# Antibody side chains against a RelE/StbE toxin

The target is a bacterial type II toxin-antitoxin mRNA interferase of the RelE/StbE family: MEIKFTNKAQKQYANLPHTIQKKVDKQIVFLLQDHRHPSLNAKKYSTATGDLWQARIDKSYRLYFFIENPHYIVVSVINHPK

The starting binder is an antibody Fv with these heavy and light chains: VH: QVQLVQSGAEVKKPGASVKVSCKASGYENKEYLLHWVRQAPGQGLEYMGWIFVYVDLDNYAQKFQGRVTMTRDTSISTVYMEVRRLRSDDTAVYYCATISKEDDVWGQGTLVTVSS VL: DIVMTQSPSSLSASVGDRVTITCRASQNRSNKLHWYQHEPGKAPKLLIYAAKNLAGGVTSRFSGSGSGTDFTLTISTLQPEDFATYYCLQGYNRGLTFGGGTKVDIK

Folding the sequences together gives this model.
Amino acid sequence: MEIKFTNKAQKQYANLPHTIQKKVDKQIVFLLQDHRHPSLNAKKYSTATGDLWQARIDKSYRLYFFIENPHYIVVSVINHPK
Amino acid sequence: QVQLVQSGAEVKKPGASVKVSCKASGYENKEYLLHWVRQAPGQGLEYMGWIFVYVDLDNYAQKFQGRVTMTRDTSISTVYMEVRRLRSDDTAVYYCATISKEDDVWGQGTLVTVSS
Amino acid sequence: DIVMTQSPSSLSASVGDRVTITCRASQNRSNKLHWYQHEPGKAPKLLIYAAKNLAGGVTSRFSGSGSGTDFTLTISTLQPEDFATYYCLQGYNRGLTFGGGTKVDIK
Repeated sequence: MEIKFTNKAQKQYANLPHTIQKKVDKQIVFLLQDHRHPSLNAKKYSTATGDLWQARIDKSYRLYFFIENPHYIVVSVINHPK
Repeated sequence: QVQLVQSGAEVKKPGASVKVSCKASGYENKEYLLHWVRQAPGQGLEYMGWIFVYVDLDNYAQKFQGRVTMTRDTSISTVYMEVRRLRSDDTAVYYCATISKEDDVWGQGTLVTVSS
Repeated sequence: DIVMTQSPSSLSASVGDRVTITCRASQNRSNKLHWYQHEPGKAPKLLIYAAKNLAGGVTSRFSGSGSGTDFTLTISTLQPEDFATYYCLQGYNRGLTFGGGTKVDIK
């Protein structure tokens, strides 16, 4: 499995605080091992047209991706609204 | 029971914008993908894109990139879809929908007419 | 990008007939194809998702098959309520496209 960022997600990542970027990088390592890795706390939002996956970065930030073999396509890295 | 209720029909001139609303009545969970589809008179269904109502995450079909914007107001469980720089071939019925494995829920449709 | 060729564009059939509709993708889509039914004046209805799975509440008269580039919707025994236009929807997560549609008319 390989990681790709959409242009939008890449811009979002670049604008994150450096400490959050490091946390994202750590979670990507877990994602590349297994998208169900416990450290991700992954959730799936299933529809008939596709599954949107959410991985936890920390208390506030989330990573959103699709699985399109052989890639994980990161579509957003954003602050989770509360 | 979940329902999607759309705003009423609109008549617009070429070059204007239109904003169609889609409200999820009776829906307590705000985490869902909302899809937009249109059908022009005498033509087939055309997929426009989706918005993830939980966060500011959206995706537009290539044809609509740059002209369509989806936004949300989660305090009233409402999504807005705006088409800018309208042309006569944007005349269509516009639908919002949630699409799931076992069920889908569709709005009633909103007729947008673009005429001089 | 992906071109969907749906055929036939229309057909005439009688109640009780077996009806077959096809979609061909210009590139391999694996199982990333869905089927919708649409009647004028009503919202579209999902019939089949991921090539072969029945959507909730859909009668087993409908079935889907195929993978890769060639996909088929079959109505085993056409009923009066099945006279409608049928669409395939290709894609997964991103890059969604409807086929051109197949109108099923009464003979």

The site is mainly a surface of target strands, including Y45, T47, L52, Y64, F66, E68 and I78, with A48, T49 and H80 in loops and K8 on a helix. Numbering runs sequentially along each chain, and antibody residues are labelled heavy or light.

All structures and binding effects here are computed, not measured, and may be mistaken. Each candidate is made from and compared with the template, the best design so far.

## Heavy CDR-H3 and CDR-H2

The first candidate, heavy S100T, adds a methyl group to a serine that grazes target T47 and A48. Predicted affinity is essentially unchanged, so the starting design remains the template. The threonine only brushes A48, and its methyl apparently finds little to rest against.

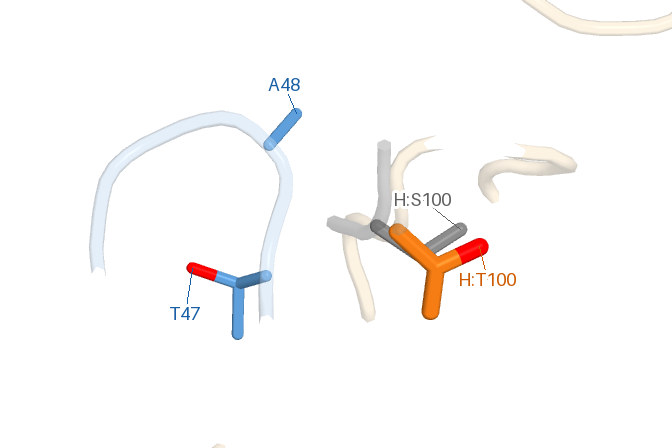
Heavy S100T beside target T47 and A48, with the old side chain gray, the new one orange and target residues blue. Only one of the repeated predictions is pictured each time, with dashes for its possible hydrogen bonds; the text goes by what most predictions agree on, which may be fewer bonds.

Next come heavy F52R, V55D and S100Y together. The phenylalanine lies against target Y45, L52 and Y64, the valine against target Y64, I78 and P81, and the serine skims target T47 and A48. This candidate scores far below the template, and no reliable binding mode emerges. Burying charges on a largely hydrophobic surface is a plausible cause, though the bulky tyrosine could also contribute.

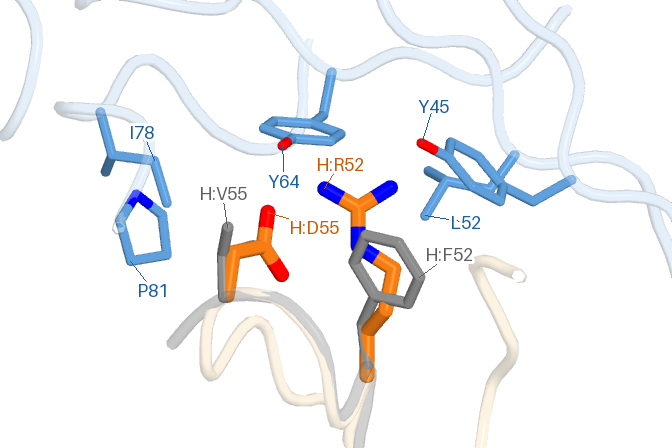
Heavy V55D and F52R, laid onto the earlier design's pose, with target Y45, L52, Y64, I78 and P81.

## Light CDR-L3

Light G95L puts a side chain on a glycine that has no persistent contact with the target. The candidate scores level with the template and is not kept. The leucine makes no lasting contact either. Elsewhere, heavy I99 gains a backbone hydrogen bond to target A48 and settles against T49, without a net benefit.

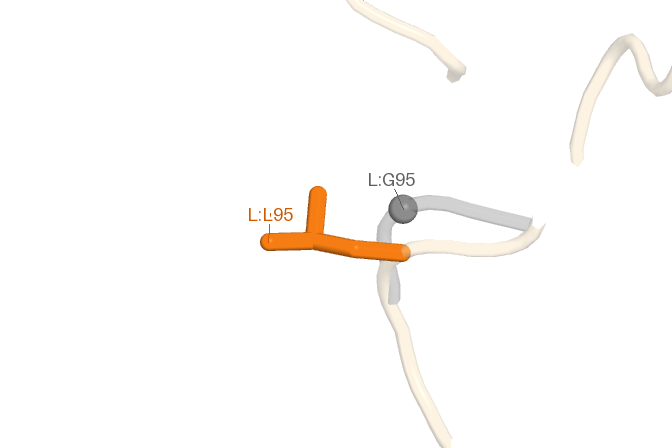
Light G95L, with no target residue near enough to draw.

Light L89I moves the branch point of a side chain that just reaches target T49. Predicted affinity holds steady. The isoleucine loses that faint contact, which suggests it was contributing little.

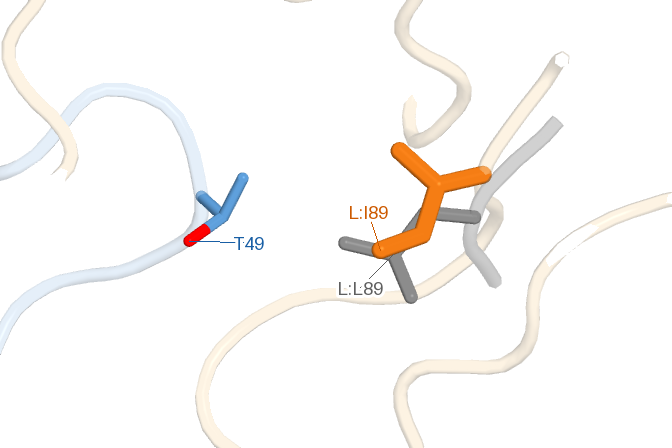
Light L89I with target T49.

## The heavy loops along the target's strands

Heavy Y54Q exchanges a ring resting on target H80 for a flexible amide. The result is about even with the template. The glutamine merely grazes target P81, so the aromatic contact with H80 seems dispensable.

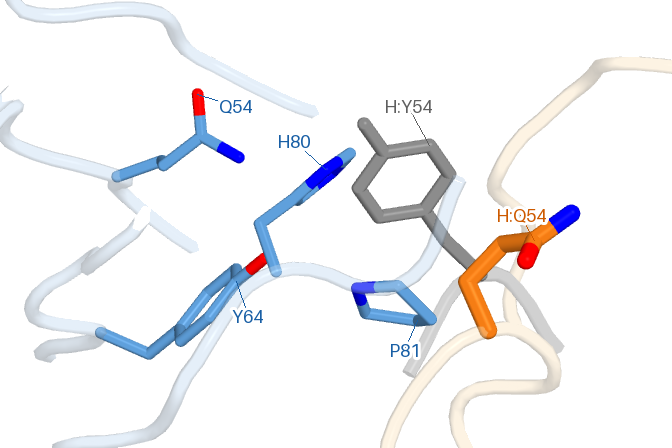
Heavy Y54Q with target Q54, Y64, H80 and P81.

Heavy K101N removes a positive charge that sits close to another, target K44. There is no appreciable shift in predicted affinity. The asparagine lightly touches target S46, T47 and A48. Any repulsion between the lysines was probably weak, as it often is when flexible side chains can turn toward water.

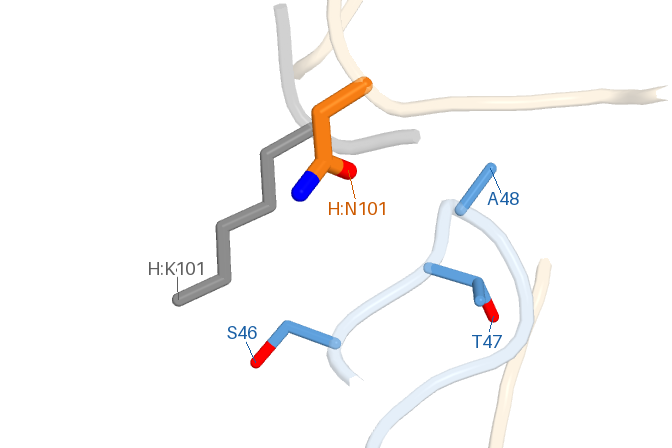
Heavy K101N beside target S46, T47 and A48.

The next candidate combines heavy D56R, heavy L57M and light Y49H. The aspartate is marginally in touch with target K8 and I78, the leucine lies across target L52, Y64, V75 and S76, and the framework tyrosine leans on target A48. Together they score much as the template does, and none is carried forward. The arginine has no steady partner, the methionine retains the leucine's contacts except V75, and the histidine still meets A48. Packing is broadly preserved, although opposing effects could be cancelling.

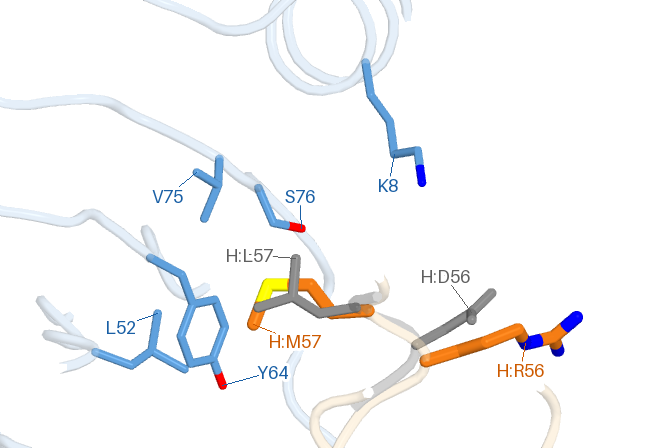
Heavy L57M and D56R with target K8, L52, Y64, V75 and S76.

Heavy E31M replaces a CDR-H1 glutamate that both lies against target Y45 and hydrogen bonds to it. Predicted affinity falls. The methionine keeps the packing but loses the hydrogen bond. A carboxylate is a good acceptor for a tyrosine hydroxyl, and similar bulk apparently cannot make up for it.

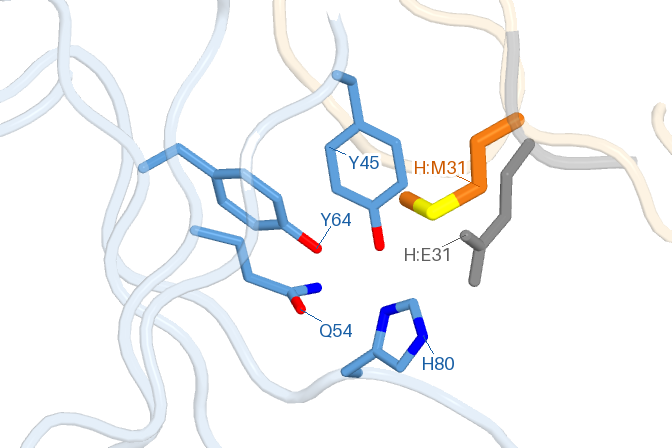
Heavy E31M with target Y45, Q54, Y64 and H80.

Heavy V55L, S100I and K101Y enlarge the valine against target Y64, I78 and P81, the serine at the edge of target T47 and A48, and the lysine near target K44. The combination scores below the template, and its placement on the target is too uncertain to read contacts from. Crowding is a possibility, but no single substitution can be blamed.

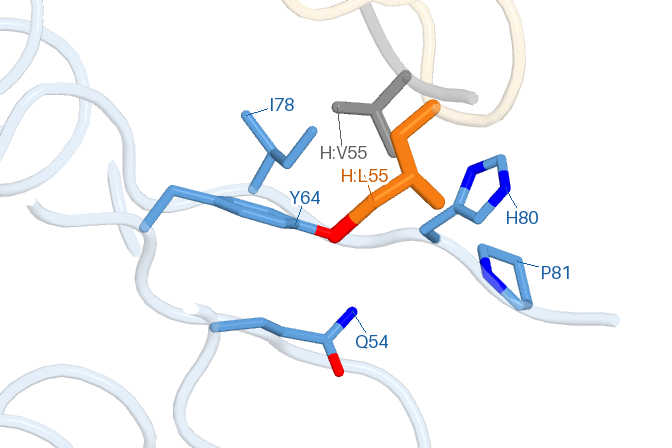
Heavy V55L with target Q54, Y64, I78, H80 and P81.

## The light chain at the A48–D51 turn

Light N93R alters an asparagine that hydrogen bonds backbone to backbone with target T49, bonds to the backbone of D51 and touches F66. Here predicted affinity falls. The arginine lies along target F66 and E68, but the hydrogen bonds are gone, as is the salt bridge from heavy D58 to target K8. A short amide probably fits this turn in a way that the long, charged side chain cannot.

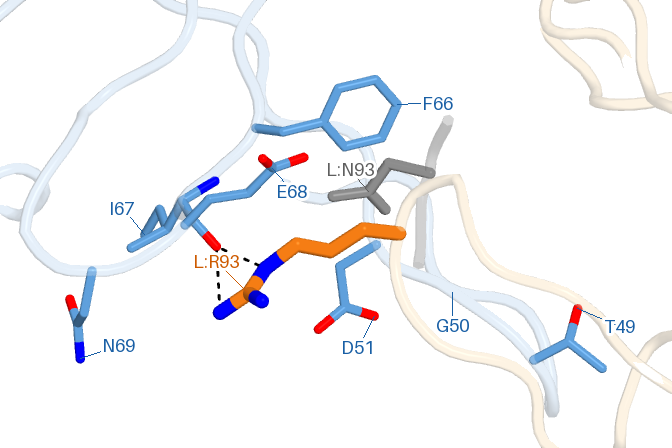
Light N93R with target T49, G50, D51, F66 and E68.

Heavy S100G, light Y49E and light Y92F change the serine skimming target T47 and A48, the tyrosine on target A48, and the tyrosine covering target T49 and G50. The candidate is on a par with the template, which stays. The glycine still brushes A48, the glutamate rests against it, and the phenylalanine covers T49 and G50, while light H34 loses its packing with T49. The ring at light 92 may matter more than its hydroxyl, though this combination cannot establish that.

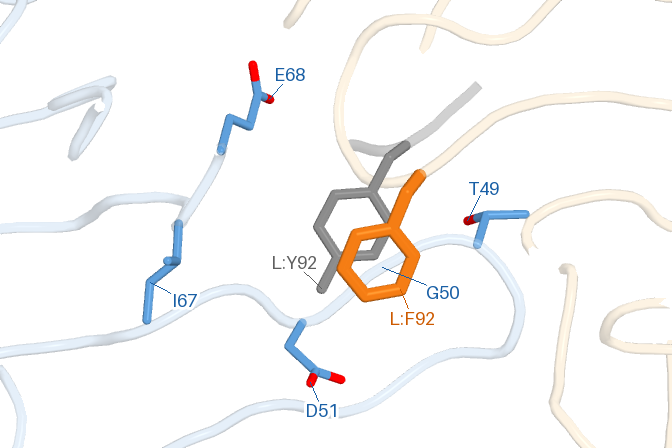
Light Y92F with target T49, G50, D51, I67 and E68.

## Heavy 52 and the Y45–L52–Y64 patch

Heavy F52D, on its own, puts a small carboxylate in place of the ring that meets target Y45, L52 and Y64. It scores below the template, with no dependable pose. The likely cost is twofold: nonpolar contact disappears, and a charge must shed water to approach the patch.

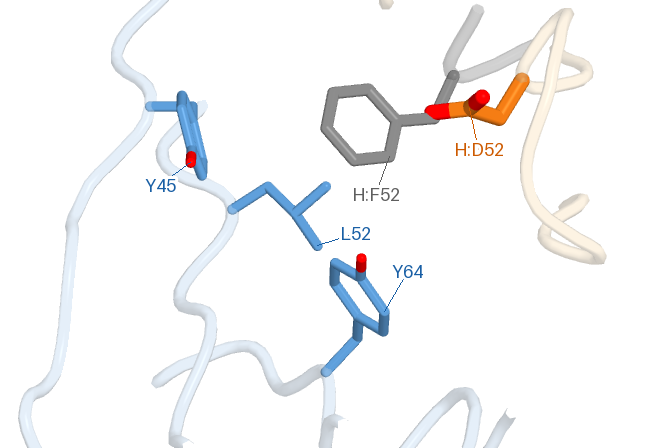
Heavy F52D with target Y45, L52 and Y64.

Heavy F52Y adds a hydroxyl to the same ring, on the same three target residues. Predicted affinity stays about where it was, and the phenylalanine is retained. The tyrosine keeps target L52 and Y64 while losing Y45. Taken with the aspartate and the earlier arginine combination, this suggests that an uncharged ring suits the position.

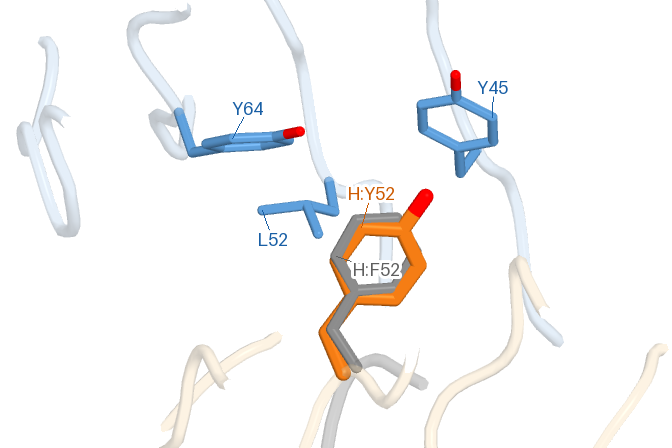
Heavy F52Y with target Y45, L52 and Y64.

## Heavy CDR-H3 at A48 and T49

Heavy I99E introduces a carboxylate where an isoleucine makes only glancing contact with target T47, A48 and T49. Predicted affinity rises sharply, and this candidate becomes the template. The glutamate hydrogen bonds to T49, and its backbone bonds to that of A48. Heavy Y54 also gains contact with target P81 and light L46 with target A48, while the heavy D58 salt bridge to target K8 is lost. Since the backbone bond appeared with light G95L to no advantage, the likelier source of the gain is a polar partner for the threonine, perhaps helped by the closer fit elsewhere.

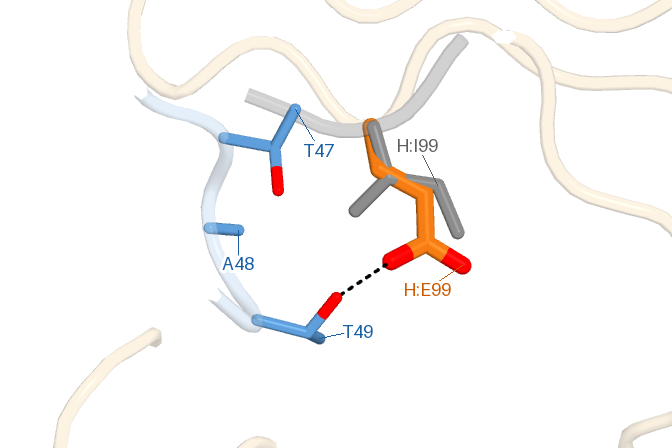
Heavy I99E beside target T47, A48 and T49.

## Heavy CDR-H1 and CDR-H2

Heavy L33H, Y54D and L57I are added to the template carrying heavy E99. In it, heavy L33 touches target T47, heavy Y54 lies against and hydrogen bonds to target H80 and P81, and heavy L57 covers target L52, Y64 and V75. The candidate scores above the template and replaces it, so all three are carried forward.

The histidine spans target Y45, T47 and L52, the aspartate keeps a hydrogen bond to H80, and the isoleucine meets Y64 and S76. Heavy F52 loses contact with target Y64. The histidine's wider reach is an appealing explanation, but the credit belongs to the set.

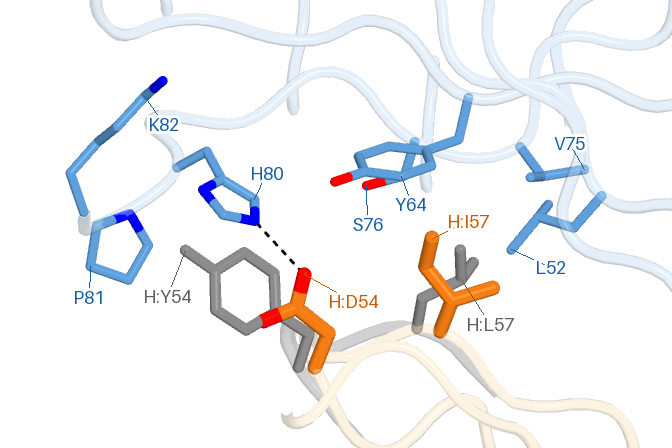
Heavy L57I and Y54D with target L52, Y64, V75, S76, H80 and P81.

## Light CDR-L3 again

Light G95L is now made in this template, where the glycine still has no steady target contact. Predicted affinity falls steeply, and the substitution is dropped. The leucine itself stays clear of the target. Light R94 gains contact with target F66, but heavy H33 loses target Y45, heavy K101 loses target T47, and heavy E99 loses its backbone bond to target A48. Because the same substitution was neutral earlier, the effect is probably indirect: the added bulk may disturb a loop arrangement on which this template depends.

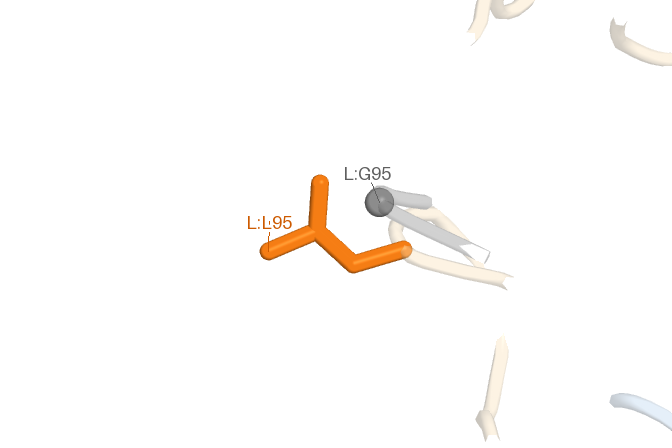
Light G95L in the updated template, with no target residue close enough to show.

## What this target wants

The best design carries heavy L33H, Y54D, L57I and I99E. It scores far above the start, with a confidently predicted interface, and its sequence is: VH: QVQLVQSGAEVKKPGASVKVSCKASGYENKEYHLHWVRQAPGQGLEYMGWIFVDVDIDNYAQKFQGRVTMTRDTSISTVYMEVRRLRSDDTAVYYCATESKEDDVWGQGTLVTVSS VL: DIVMTQSPSSLSASVGDRVTITCRASQNRSNKLHWYQHEPGKAPKLLIYAAKNLAGGVTSRFSGSGSGTDFTLTISTLQPEDFATYYCLQGYNRGLTFGGGTKVDIK

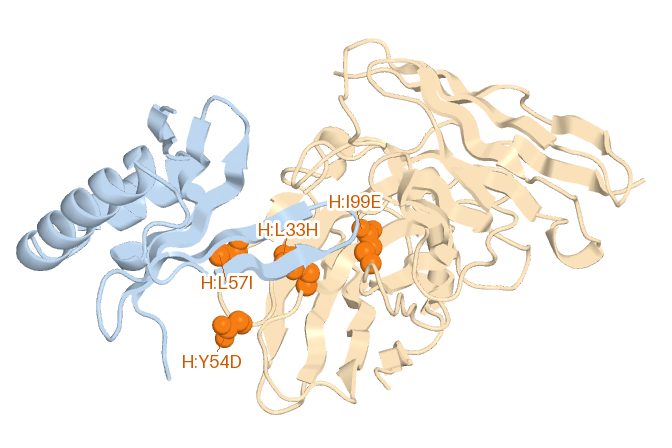
The whole final complex, with the target pale blue, the binder pale orange and side chains that differ from the start as orange spheres.

The predictions favor well-placed hydrogen bonds around the target's A48–D51 turn. Glutamate at heavy 99 is the clearest gain, and asparagine at light 93 is worth keeping for its bonds to the target backbone. Light Y92 and L96 help enclose target T49. Nearby, target Y45 prefers a hydrogen-bonding partner such as heavy E31.

Across the strands, the models favor an aromatic ring at heavy 52, with heavy W50 on target F66 and compact hydrophobic residues at heavy 55 and 57 against target Y64. Heavy H33, D54 and I57 are supported as a group. Charge sits at the margins, where heavy D56 pairs with target K8 and light R94 with target E68, though neither pair is tested alone.

Modest changes at heavy 100 and 101 and light 89 make little predicted difference in the starting design. The things to avoid are charge at heavy 52, loss of the hydrogen bonds at heavy 31 or light 93, and simultaneous enlargement of heavy 55, 100 and 101. In the final design, the predictions also favor leaving light 95 as glycine, a reminder that a substitution tolerated in one template needs checking in the next.